The starting design is a 126-residue nanobody that rests its CDR2 and CDR3 loops against helices and neighbouring loops of YtxJ, a bacillithiol system redox-active protein from an Acidobacteriota bacterium. Every structure and effect here is computed, and no binding was measured.

Target sequence: MIVDLRQDHDLEDLVDRSKTDPVLIFKHSTQCPISAQAYEEFTDFAEGARGLVCGAVLVIENRRLSNAIAERFGLRHESPQALLIKDGRVVWHASHWSITSESLTEALVSYAESTHQRN

Starting nanobody: QVQLQESGGGLVAAGGSLRLSCAASGNISKFVTMGWYRQAPGKERELVASIILGTTKRYADSVKGRFTISRDNAKNTVYLAMASLKPEDTAVYYCAAGENLYRVLFSGGGDAYDYWGQGTQVTVSS

A model of the two together, with the target as the first chain:
């Protein structure tokens, strides 16, 4: 399930959740063909990784929130842009054509290997 | 309904080789992961090897360099090539498949996988 981010508290809820579980945030422009393709990749990825907390922000419709994300994480705004968050920090990000199901998968696998010890 | 069927088990002398096969009744491209588990008498089931998204391979430390997992999409089959076999490799080997990447990465163990085969016995004599 992908959470629709519209207000500051929506972002704060995801940042708080990132203290427990990794969170993936997608910045989407509804007027950009590159963003439309990347969004398709993101939603396909999220379907195959049910349990991962995912949020999406429409950067034109929610410009203030989109800018707040860039300010909070100290990361230049881009759209499309994907951010993997843990403990309130960006642990991985990608933009534009770099956002694919493959790169999202590699990011999650790499995160799991670097922080989660084998049980 | 997906069904997994293992084959290729048997009795082999230490230092020998076996190749296990796992045939799926459906198209394996839908699985995020497929893998092999084993369970020795009196022990918990443990991961042996897995393929994630058809390309990323993982191995238990105890089998690295001796076992190789591979996939043949045309035959809907996953293989486990086992070389330099040791008596401690004696176990029932199970094929497993999963559709959820998050559960595979963060849950671990058997509840990460949706489908399991019946198992095939591998016995390595000293």
């Amino acid at each position: 399930m992908i959470v629709d981010l519209r207000q500051d508290h929506d972002l704060e809820d995801l940042v708080d959740r990132s203290k427990t579980d990794p969170v993936l945030i997608f910045k989407h422009s509804t007027q950009c063909p590159i963003s439309a393709q990347a969004y398709e990749e993101f939603t396909d990825f999220a379907e195959g990784a049910r349990g991962l907390v995912c949020g999406a922000v429409l950067v034109i419709e929610n410009r203030r929130l989109s800018n707040a994300i860039a300010e909070r994480f100290g990361l230049r705004h881009e759209s499309p842009q994907a951010l993997l968050i843990k403990d309130g920090r960006v642990v991985w990000h990608a933009s534009h054509w770099s956002i694919t199901s493959e790169s999202l998968t590699e990011a999650l696998v790499s995160y799991a290997e670097s922080t989660h010890q084998r049980n | 309904q997906v069904q997994l069927q293992e084959s290729g088990g048997g009795l082999v002398a230490a230092g020998g080789s076996l190749r296990l096969s796992c045939a799926a009744s459906g198209n394996i491209s839908k699985f995020v992961t497929m893998g092999w588990y084993r369970q020795a008498p009196g022990k918990e089931r443990e991961l042996v090897a897995s393929i994630i998204l058809g390309t990323t391979k993982r191995y238990a430390d105890s089998v690295k360099g001796r076992f190789t997992i591979s996939r043949d999409n045309a035959k809907n089959t996953v293989y486990l090539a086992m070389a330099s076999l040791k008596p401690e490799d004696t176990a029932v080997y199970y094929c497993a498949a999963g559709e959820n990447l998050y559960r595979v990465l963060f849950s671990g163990g058997g509840d990460a996988y949706d489908y399991w085969g019946q198992g095939t016995q591998v016995t390595v004599s000293s």

Numbering runs sequentially along each chain. In CDR3, binder Leu101, Leu105 and Phe106 gather around target Leu108, while Asn100 and Tyr102 meet the target loop spanning Ala49 to Leu52. In CDR2, Leu53 touches target Thr105 and Arg58 pairs with target Glu113. Swaps are always in the binder, and each mutant is built from and compared with the template, the best design so far.

Binder Tyr59 has no steady contact, while Asn100 hydrogen-bonds to the backbone of target Arg50. True or false: Tyr59Met/Asn100Lys would favor binding? False; predicted binding is far worse. The mutant cannot be placed reliably. Lysine may be repelled by Arg50, though either swap could be responsible.

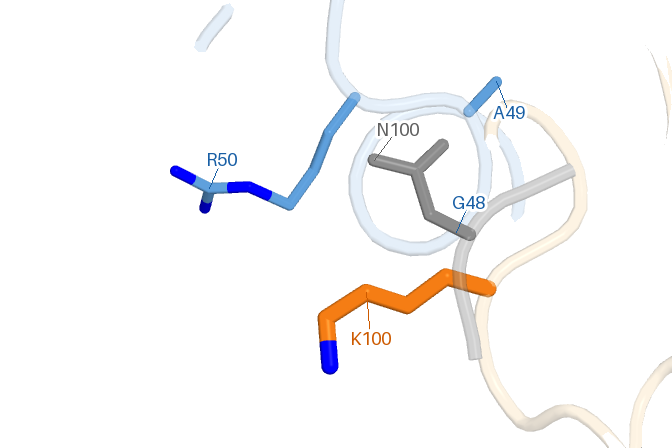
Asn100Lys beside target Gly48, Ala49 and Arg50, with old side chains gray, new ones orange and target residues blue. Throughout, dashed lines are the polar contacts of just the one model drawn; only those that persist from model to model count as bonds in the text.

Binder Arg58 forms a salt bridge with target Glu113, and Asn100 holds target Arg50. Does Arg58Lys/Asn100Ile give better affinity? No, much poorer predicted affinity, with no dependable pose. Lysine keeps the charge, but isoleucine has no hydrogen-bonding side chain, making it the likelier culprit.

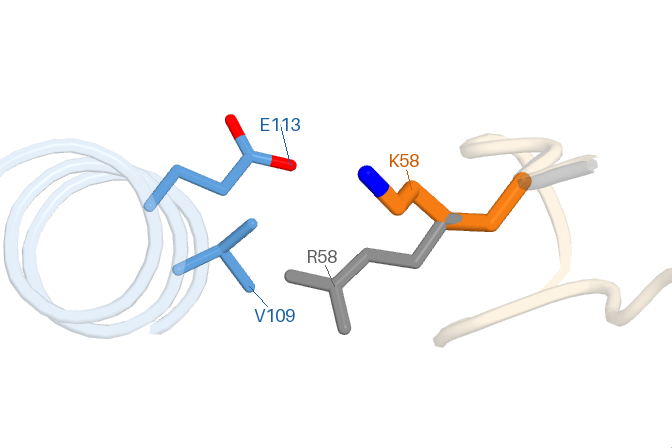
Arg58Lys, laid onto the template's pose, near target Val109 and Glu113.

Binder Tyr59 lacks a partner, Glu99 grazes target Gly48, and Asn100 bonds to target Arg50. How would you characterise Tyr59Val/Glu99Ile/Asn100Gln? Impaired binding is predicted, and the placement is uncertain. Glutamine's amide may reach too far, but the other swaps cloud that reading.

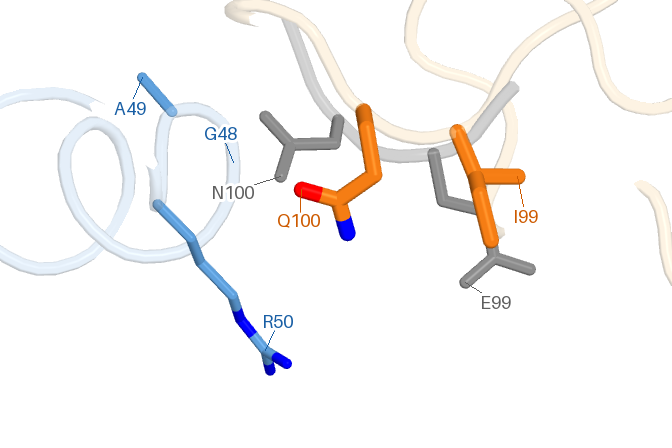
Asn100Gln and Glu99Ile near target Gly48, Ala49 and Arg50.

Neither binder Thr56, in CDR2, nor Val104, in CDR3, touches the target steadily. Does Thr56Val/Val104Ile cost us anything? No, it gains predicted binding and becomes the template. Val56 lies against target Glu102, Thr105 and Glu106, and binder Arg58 adds a salt bridge to that Glu106. Trading a hydroxyl for a methyl plausibly seats CDR2 on the helix. Ile104 finds no partner, though an indirect contribution remains possible.

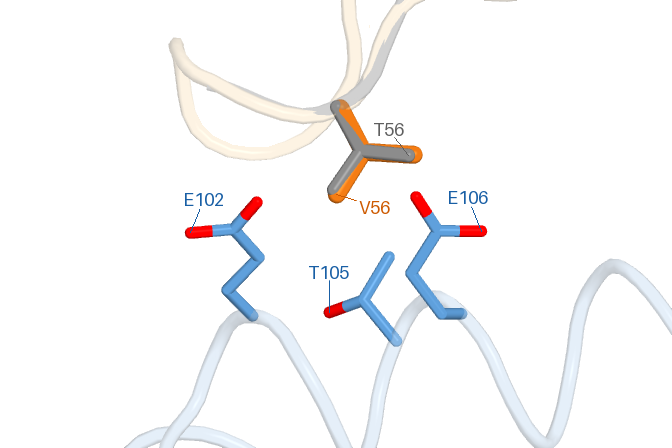
Thr56Val against target Glu102, Thr105 and Glu106, with the old binder laid onto the new pose.

Binder Val32, in CDR1, touches target Gly48, Arg58 bridges target Glu106 and Glu113, and Asn100 holds target Arg50. Is Val32Lys/Arg58Ile/Asn100Tyr beneficial, detrimental or neutral? Strongly detrimental in the prediction. No trustworthy pose emerges to divide the blame, but once again Asn100 has been replaced.

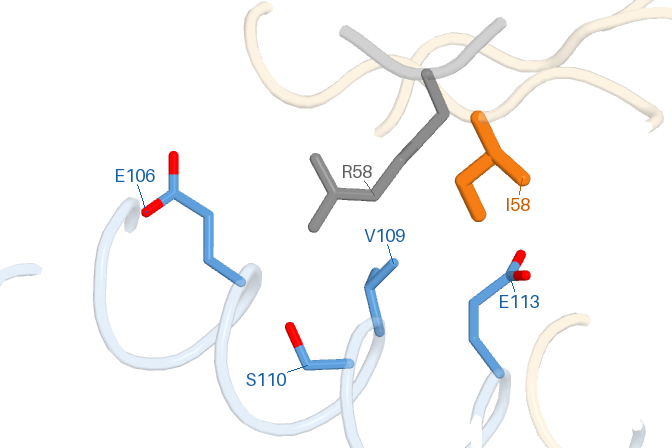
Arg58Ile near target Glu106, Val109, Ser110 and Glu113.

Binder Arg58 spans target Glu106, Val109 and Glu113, and Asn100 sits against target Arg50. True or false: Arg58Lys/Asn100Ser would favor binding? False; it is expected to disfavor binding. Lys58 keeps the bridge to Glu113 but misses Glu106, while Ser100 keeps the backbone hydrogen bond but loses the packing against Arg50. The pose survives, unlike with Arg58Lys/Asn100Ile on the earlier template, hinting that position 100 prefers a small polar residue.

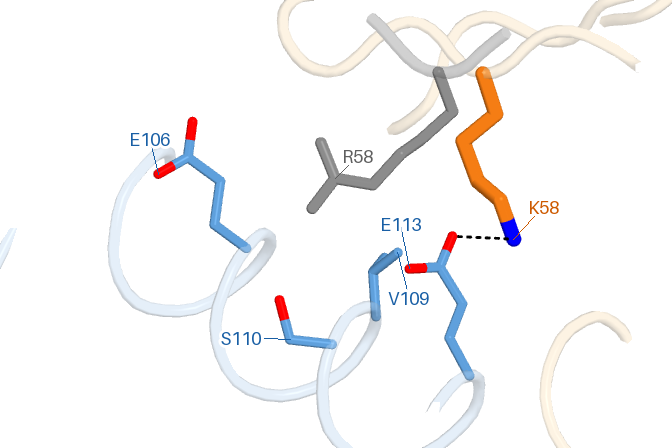
Arg58Lys beside target Glu106, Val109, Ser110 and Glu113.

Binder Leu101 touches target Ala49 and Leu108 and shares a backbone hydrogen bond with target Gly48. Does Leu101Ile give better affinity? No, about equal predicted affinity, so the template stays. Ile101 loses Leu108 but retains Ala49 and the hydrogen bond, which may be enough for a hydrophobe of the same size.

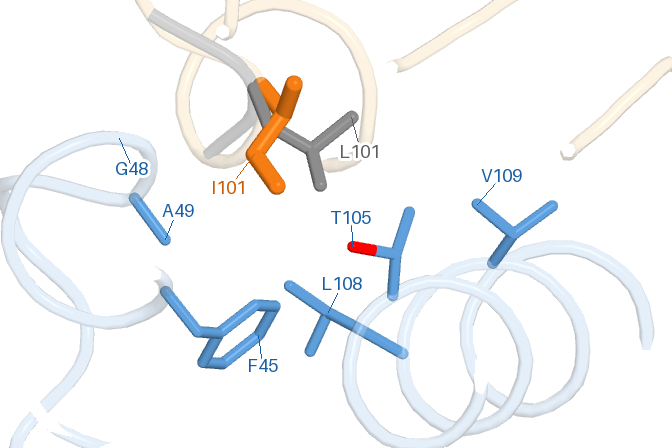
Leu101Ile among target Phe45, Gly48, Ala49 and Leu108.

Binder Val56 rests on target Glu102, Thr105 and Glu106, and Tyr102 on target Ala49, Gly51 and Leu52. What is the binding outcome of Val56Met/Tyr102Trp? Modelled binding is impaired, and the pose shifts. Met56 touches target Thr105 and Val109, while Trp102 reaches target Asp21 and Pro22 and hydrogen-bonds to the Gly51 backbone. The larger side chains may win these contacts by pushing the binder out of a better fit.

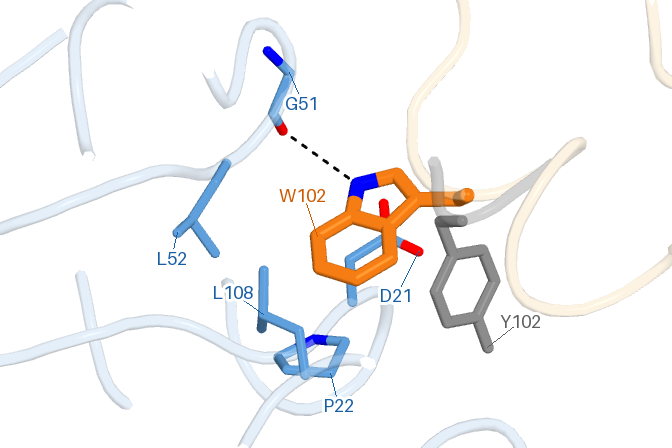
Tyr102Trp near target Asp21, Pro22, Gly51 and Leu52, with the old binder laid onto the new pose.

Binder Arg58 lies across target Val109 and pairs with target Glu106 and Glu113. Does Arg58Val cost us anything? No, predicted binding improves, and this mutant is the new template. Val58 only brushes Val109 and Glu113, but binder Phe31 now meets target Asp44, Phe45 and Gly48. That CDR1 packing may outweigh the salt bridges, which often yield little when exposed to water.

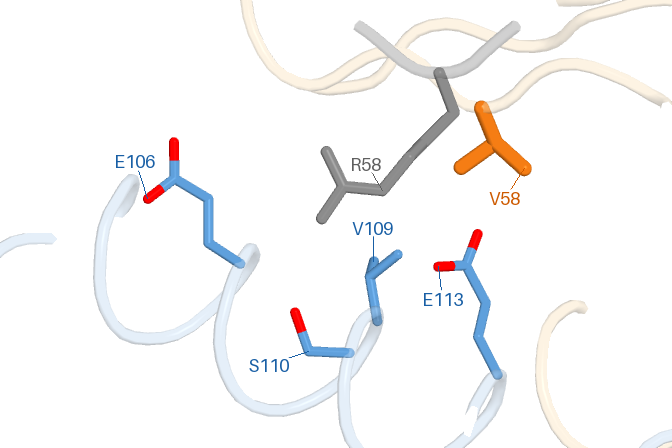
Arg58Val facing target Glu106, Val109, Ser110 and Glu113.

Binder Thr33 has no steady partner, Val58 skims target Val109 and Glu113, and Tyr102 covers target Ala49, Gly51 and Leu52. Which label fits Thr33Val/Val58Arg/Tyr102Leu: beneficial, detrimental or neutral? Beneficial, by prediction, and all three swaps enter the template. Arg58 regains its bridges and hydrogen-bonds to target Ser110, Leu102 touches target Asp21, Gly51 and Leu52, and Val33 stays out of contact. Binder Leu53 gains target Phe45 and Gly48 as Phe31 lets go. Since arginine had just lost to valine, the gain probably depends on Leu102, Val33 or both.

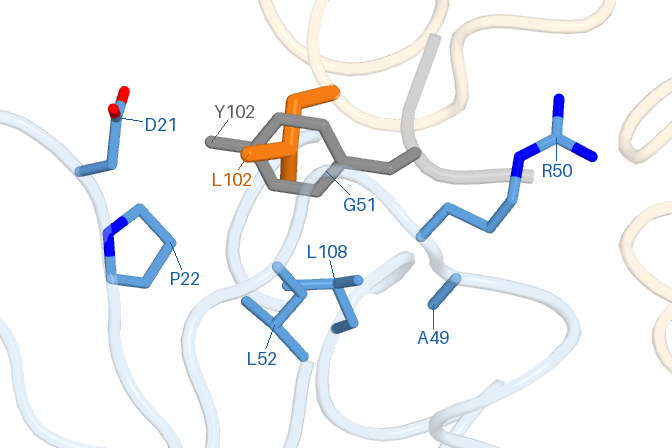
Tyr102Leu near target Asp21, Ala49, Gly51 and Leu52.

Binder Phe106 fills the space between target Pro22, Leu108, Tyr111 and Ala112. True or false: Phe106Ile would favor binding? False; computed binding weakens. Ile106 keeps only Pro22. Branching close to the backbone, it apparently cannot reach the helix as the ring does.

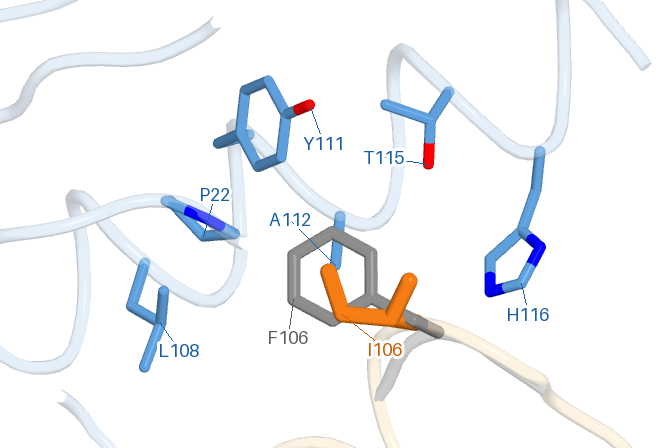
Phe106Ile beside target Pro22, Leu108, Tyr111 and Ala112.

Binder Leu101 touches target Ala49 and Leu108, while Gly108 in CDR3 has no steady contact. Does Leu101Tyr/Gly108Tyr give better affinity? No, far poorer predicted affinity. Tyr101 spreads onto target Gly51 and Leu52, and binder Tyr108 reaches target His116. However, binder Leu102 loses target Leu52 and binder Leu105 loses target Val109, suggesting that the rings crowd their neighbours.

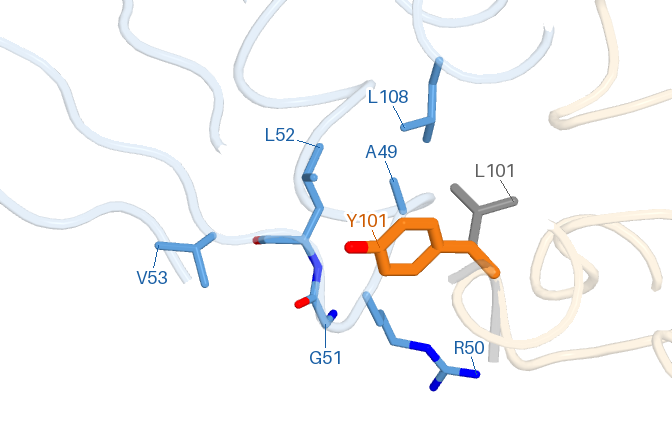
Leu101Tyr among target Ala49, Gly51, Leu52 and Leu108.

Binder Thr55 leans on target Glu102, and Val56 on target Thr105 and Glu106. How would you characterise Thr55Arg/Val56Ile? Impaired binding is predicted. Arg55 turns to target Ser101 and forms a salt bridge with target Asp44, while Ile56 trades Glu106 for Glu102. Perhaps this part of CDR2 fits best with short side chains.

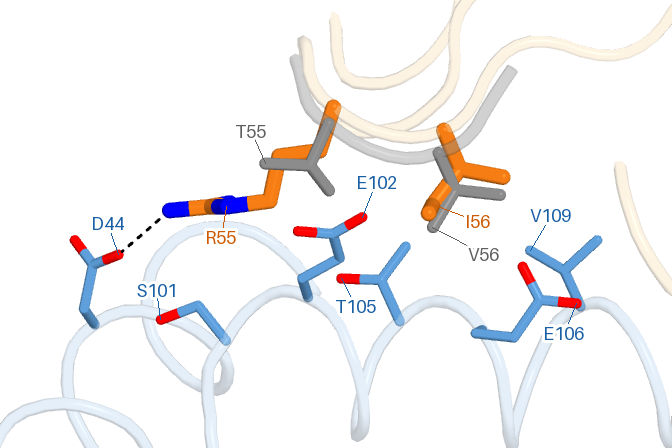
Thr55Arg and Val56Ile near target Asp44, Ser101, Glu102, Thr105 and Glu106.

Binder Ile52 touches target Thr105 and Val109, Phe106 occupies the patch around target Tyr111, and Gly108 has no partner. Does Ile52Ser/Phe106His/Gly108Leu cost us anything? Yes, predicted binding falls sharply and no pose is credible. Making hydrophobic contacts polar is a plausible cause, as is losing glycine's flexibility.

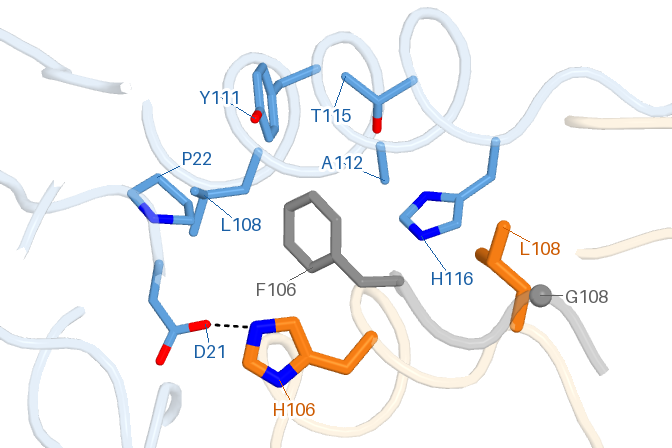
Phe106His and Gly108Leu near target Pro22, Leu108, Tyr111, Ala112 and His116.

Binder Leu101 meets target Ala49 and Leu108, and Phe106 meets target Pro22, Leu108, Tyr111 and Ala112. Is Leu101Ile/Phe106Leu beneficial, detrimental or neutral? Neutral in the prediction, leaving the template unchanged. Ile101 keeps its partners and adds a backbone hydrogen bond with target Arg50. Leu106 still reaches Tyr111 and Ala112, which Ile106 could not, so reach seems to matter more than aromaticity.

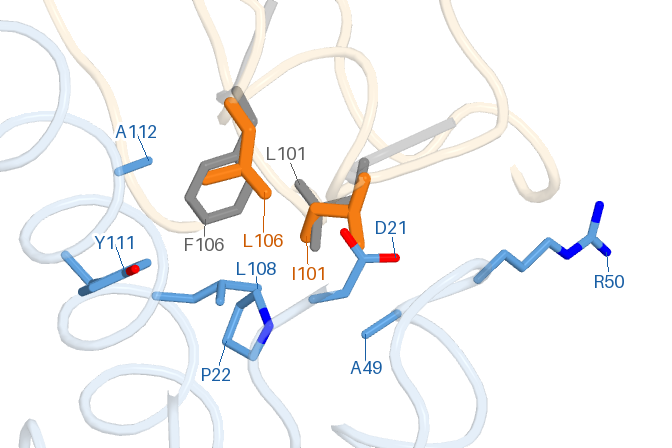
Phe106Leu and Leu101Ile beside target Ala49, Arg50, Leu108, Tyr111 and Ala112.

Binder Val32 grazes target Gly48, Leu53 covers target Phe45, Gly48 and Thr105, and Arg58 bonds to target Glu106, Ser110 and Glu113. True or false: Val32Met/Leu53Gly/Arg58Lys would favor binding? False; expected binding is far weaker. Gly53 loses contact, and Lys58 gives up Glu106 and Ser110. Met32 moves onto target Phe45, Gly48 and Ala49, but seemingly cannot compensate.

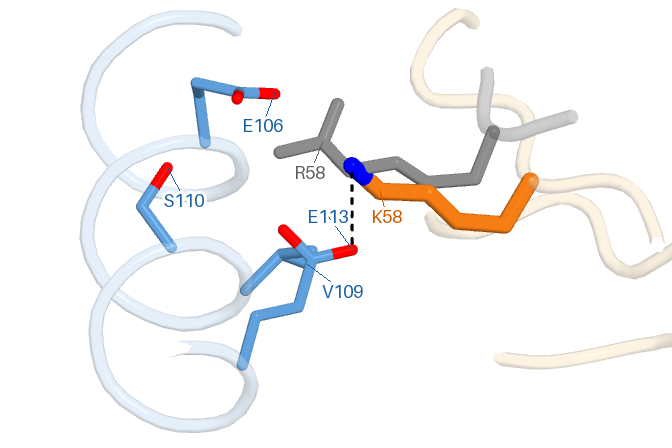
Arg58Lys near target Glu106, Val109, Ser110 and Glu113.

Binder Glu99 now forms a salt bridge with target Arg50, while Ser107 has no steady partner. Does Glu99Thr/Ser107Arg give better affinity? No, predicted affinity is about equal, and the template stands. Neither new residue holds a contact, so this bridge appears dispensable.

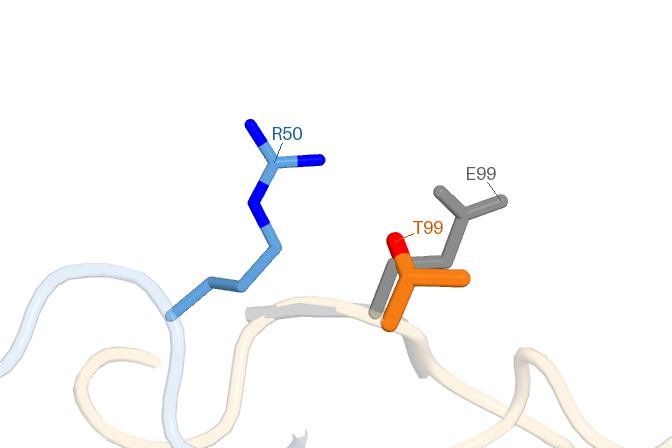
Glu99Thr beside target Arg50.

Binder Leu53 sits against target Phe45, Gly48 and Thr105, and Leu101 against target Ala49 and Leu108. What is the binding outcome of Leu53Glu/Leu101Val? Severely impaired binding is predicted. Both keep their partners, and Glu53 even hydrogen-bonds to the Ala49 backbone, so the contacts alone do not explain it. Burying a charge beside Phe45 is probably costly, and valine may underfill its site.

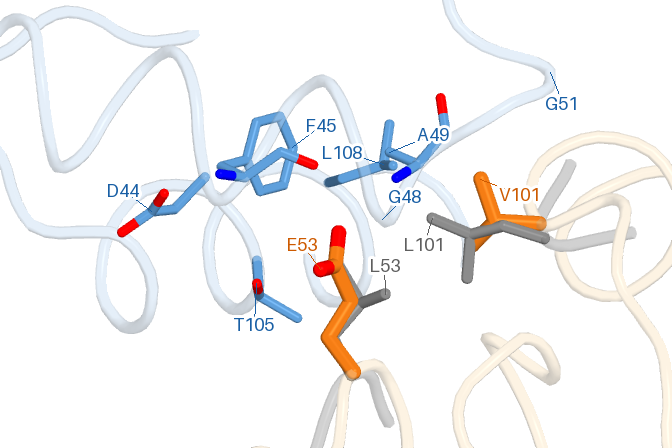
Leu53Glu and Leu101Val among target Phe45, Gly48, Ala49, Thr105 and Leu108.

The best design overall is the Thr33Val/Val58Arg/Tyr102Leu mutant, which differs from the start by Thr33Val/Thr56Val/Tyr102Leu/Val104Ile. It is predicted to bind far better, with a confidently modelled interface.

Final nanobody: QVQLQESGGGLVAAGGSLRLSCAASGNISKFVVMGWYRQAPGKERELVASIILGTVKRYADSVKGRFTISRDNAKNTVYLAMASLKPEDTAVYYCAAGENLLRILFSGGGDAYDYWGQGTQVTVSS

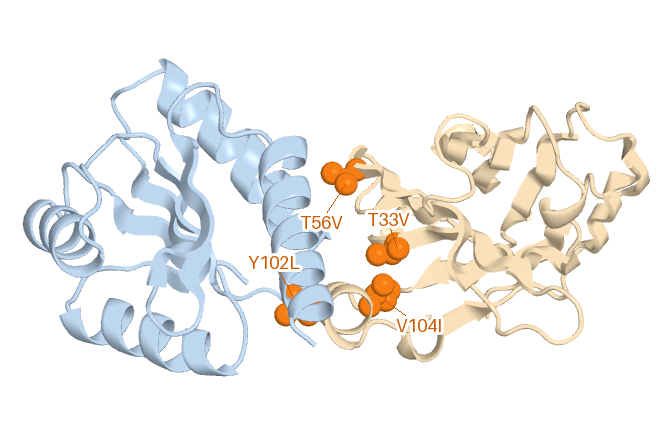
The final complex, with the target pale blue, the binder pale orange and the changed side chains as orange spheres.

The predictions favor a binder that covers the target's nonpolar surface with moderately sized hydrophobes. In CDR3, that means leucine or isoleucine at 101 against target Ala49 and Leu108, leucine at 102 by target Gly51 and Leu52, and leucine at 105 on target Leu108 and Val109. Position 106 needs the reach of phenylalanine or leucine to meet target Tyr111 and Ala112. In CDR2, Ile52, Leu53 and a compact Val56 surround target Thr105, with Leu53 also covering target Phe45.

Salt bridges look more negotiable: binder Glu99 can go, and position 58 does well as arginine or valine, depending on the template. Binder Asn100 is safest kept, since every mutant replacing it fares worse, although it is never swapped alone. Other combined swaps caution against glycine or an acid at 53, polar residues at 52 and 106, larger side chains at 55 and 56, and bulky rings at 101 and 108 or tryptophan at 102. Isoleucine at 106 is disfavored even on its own.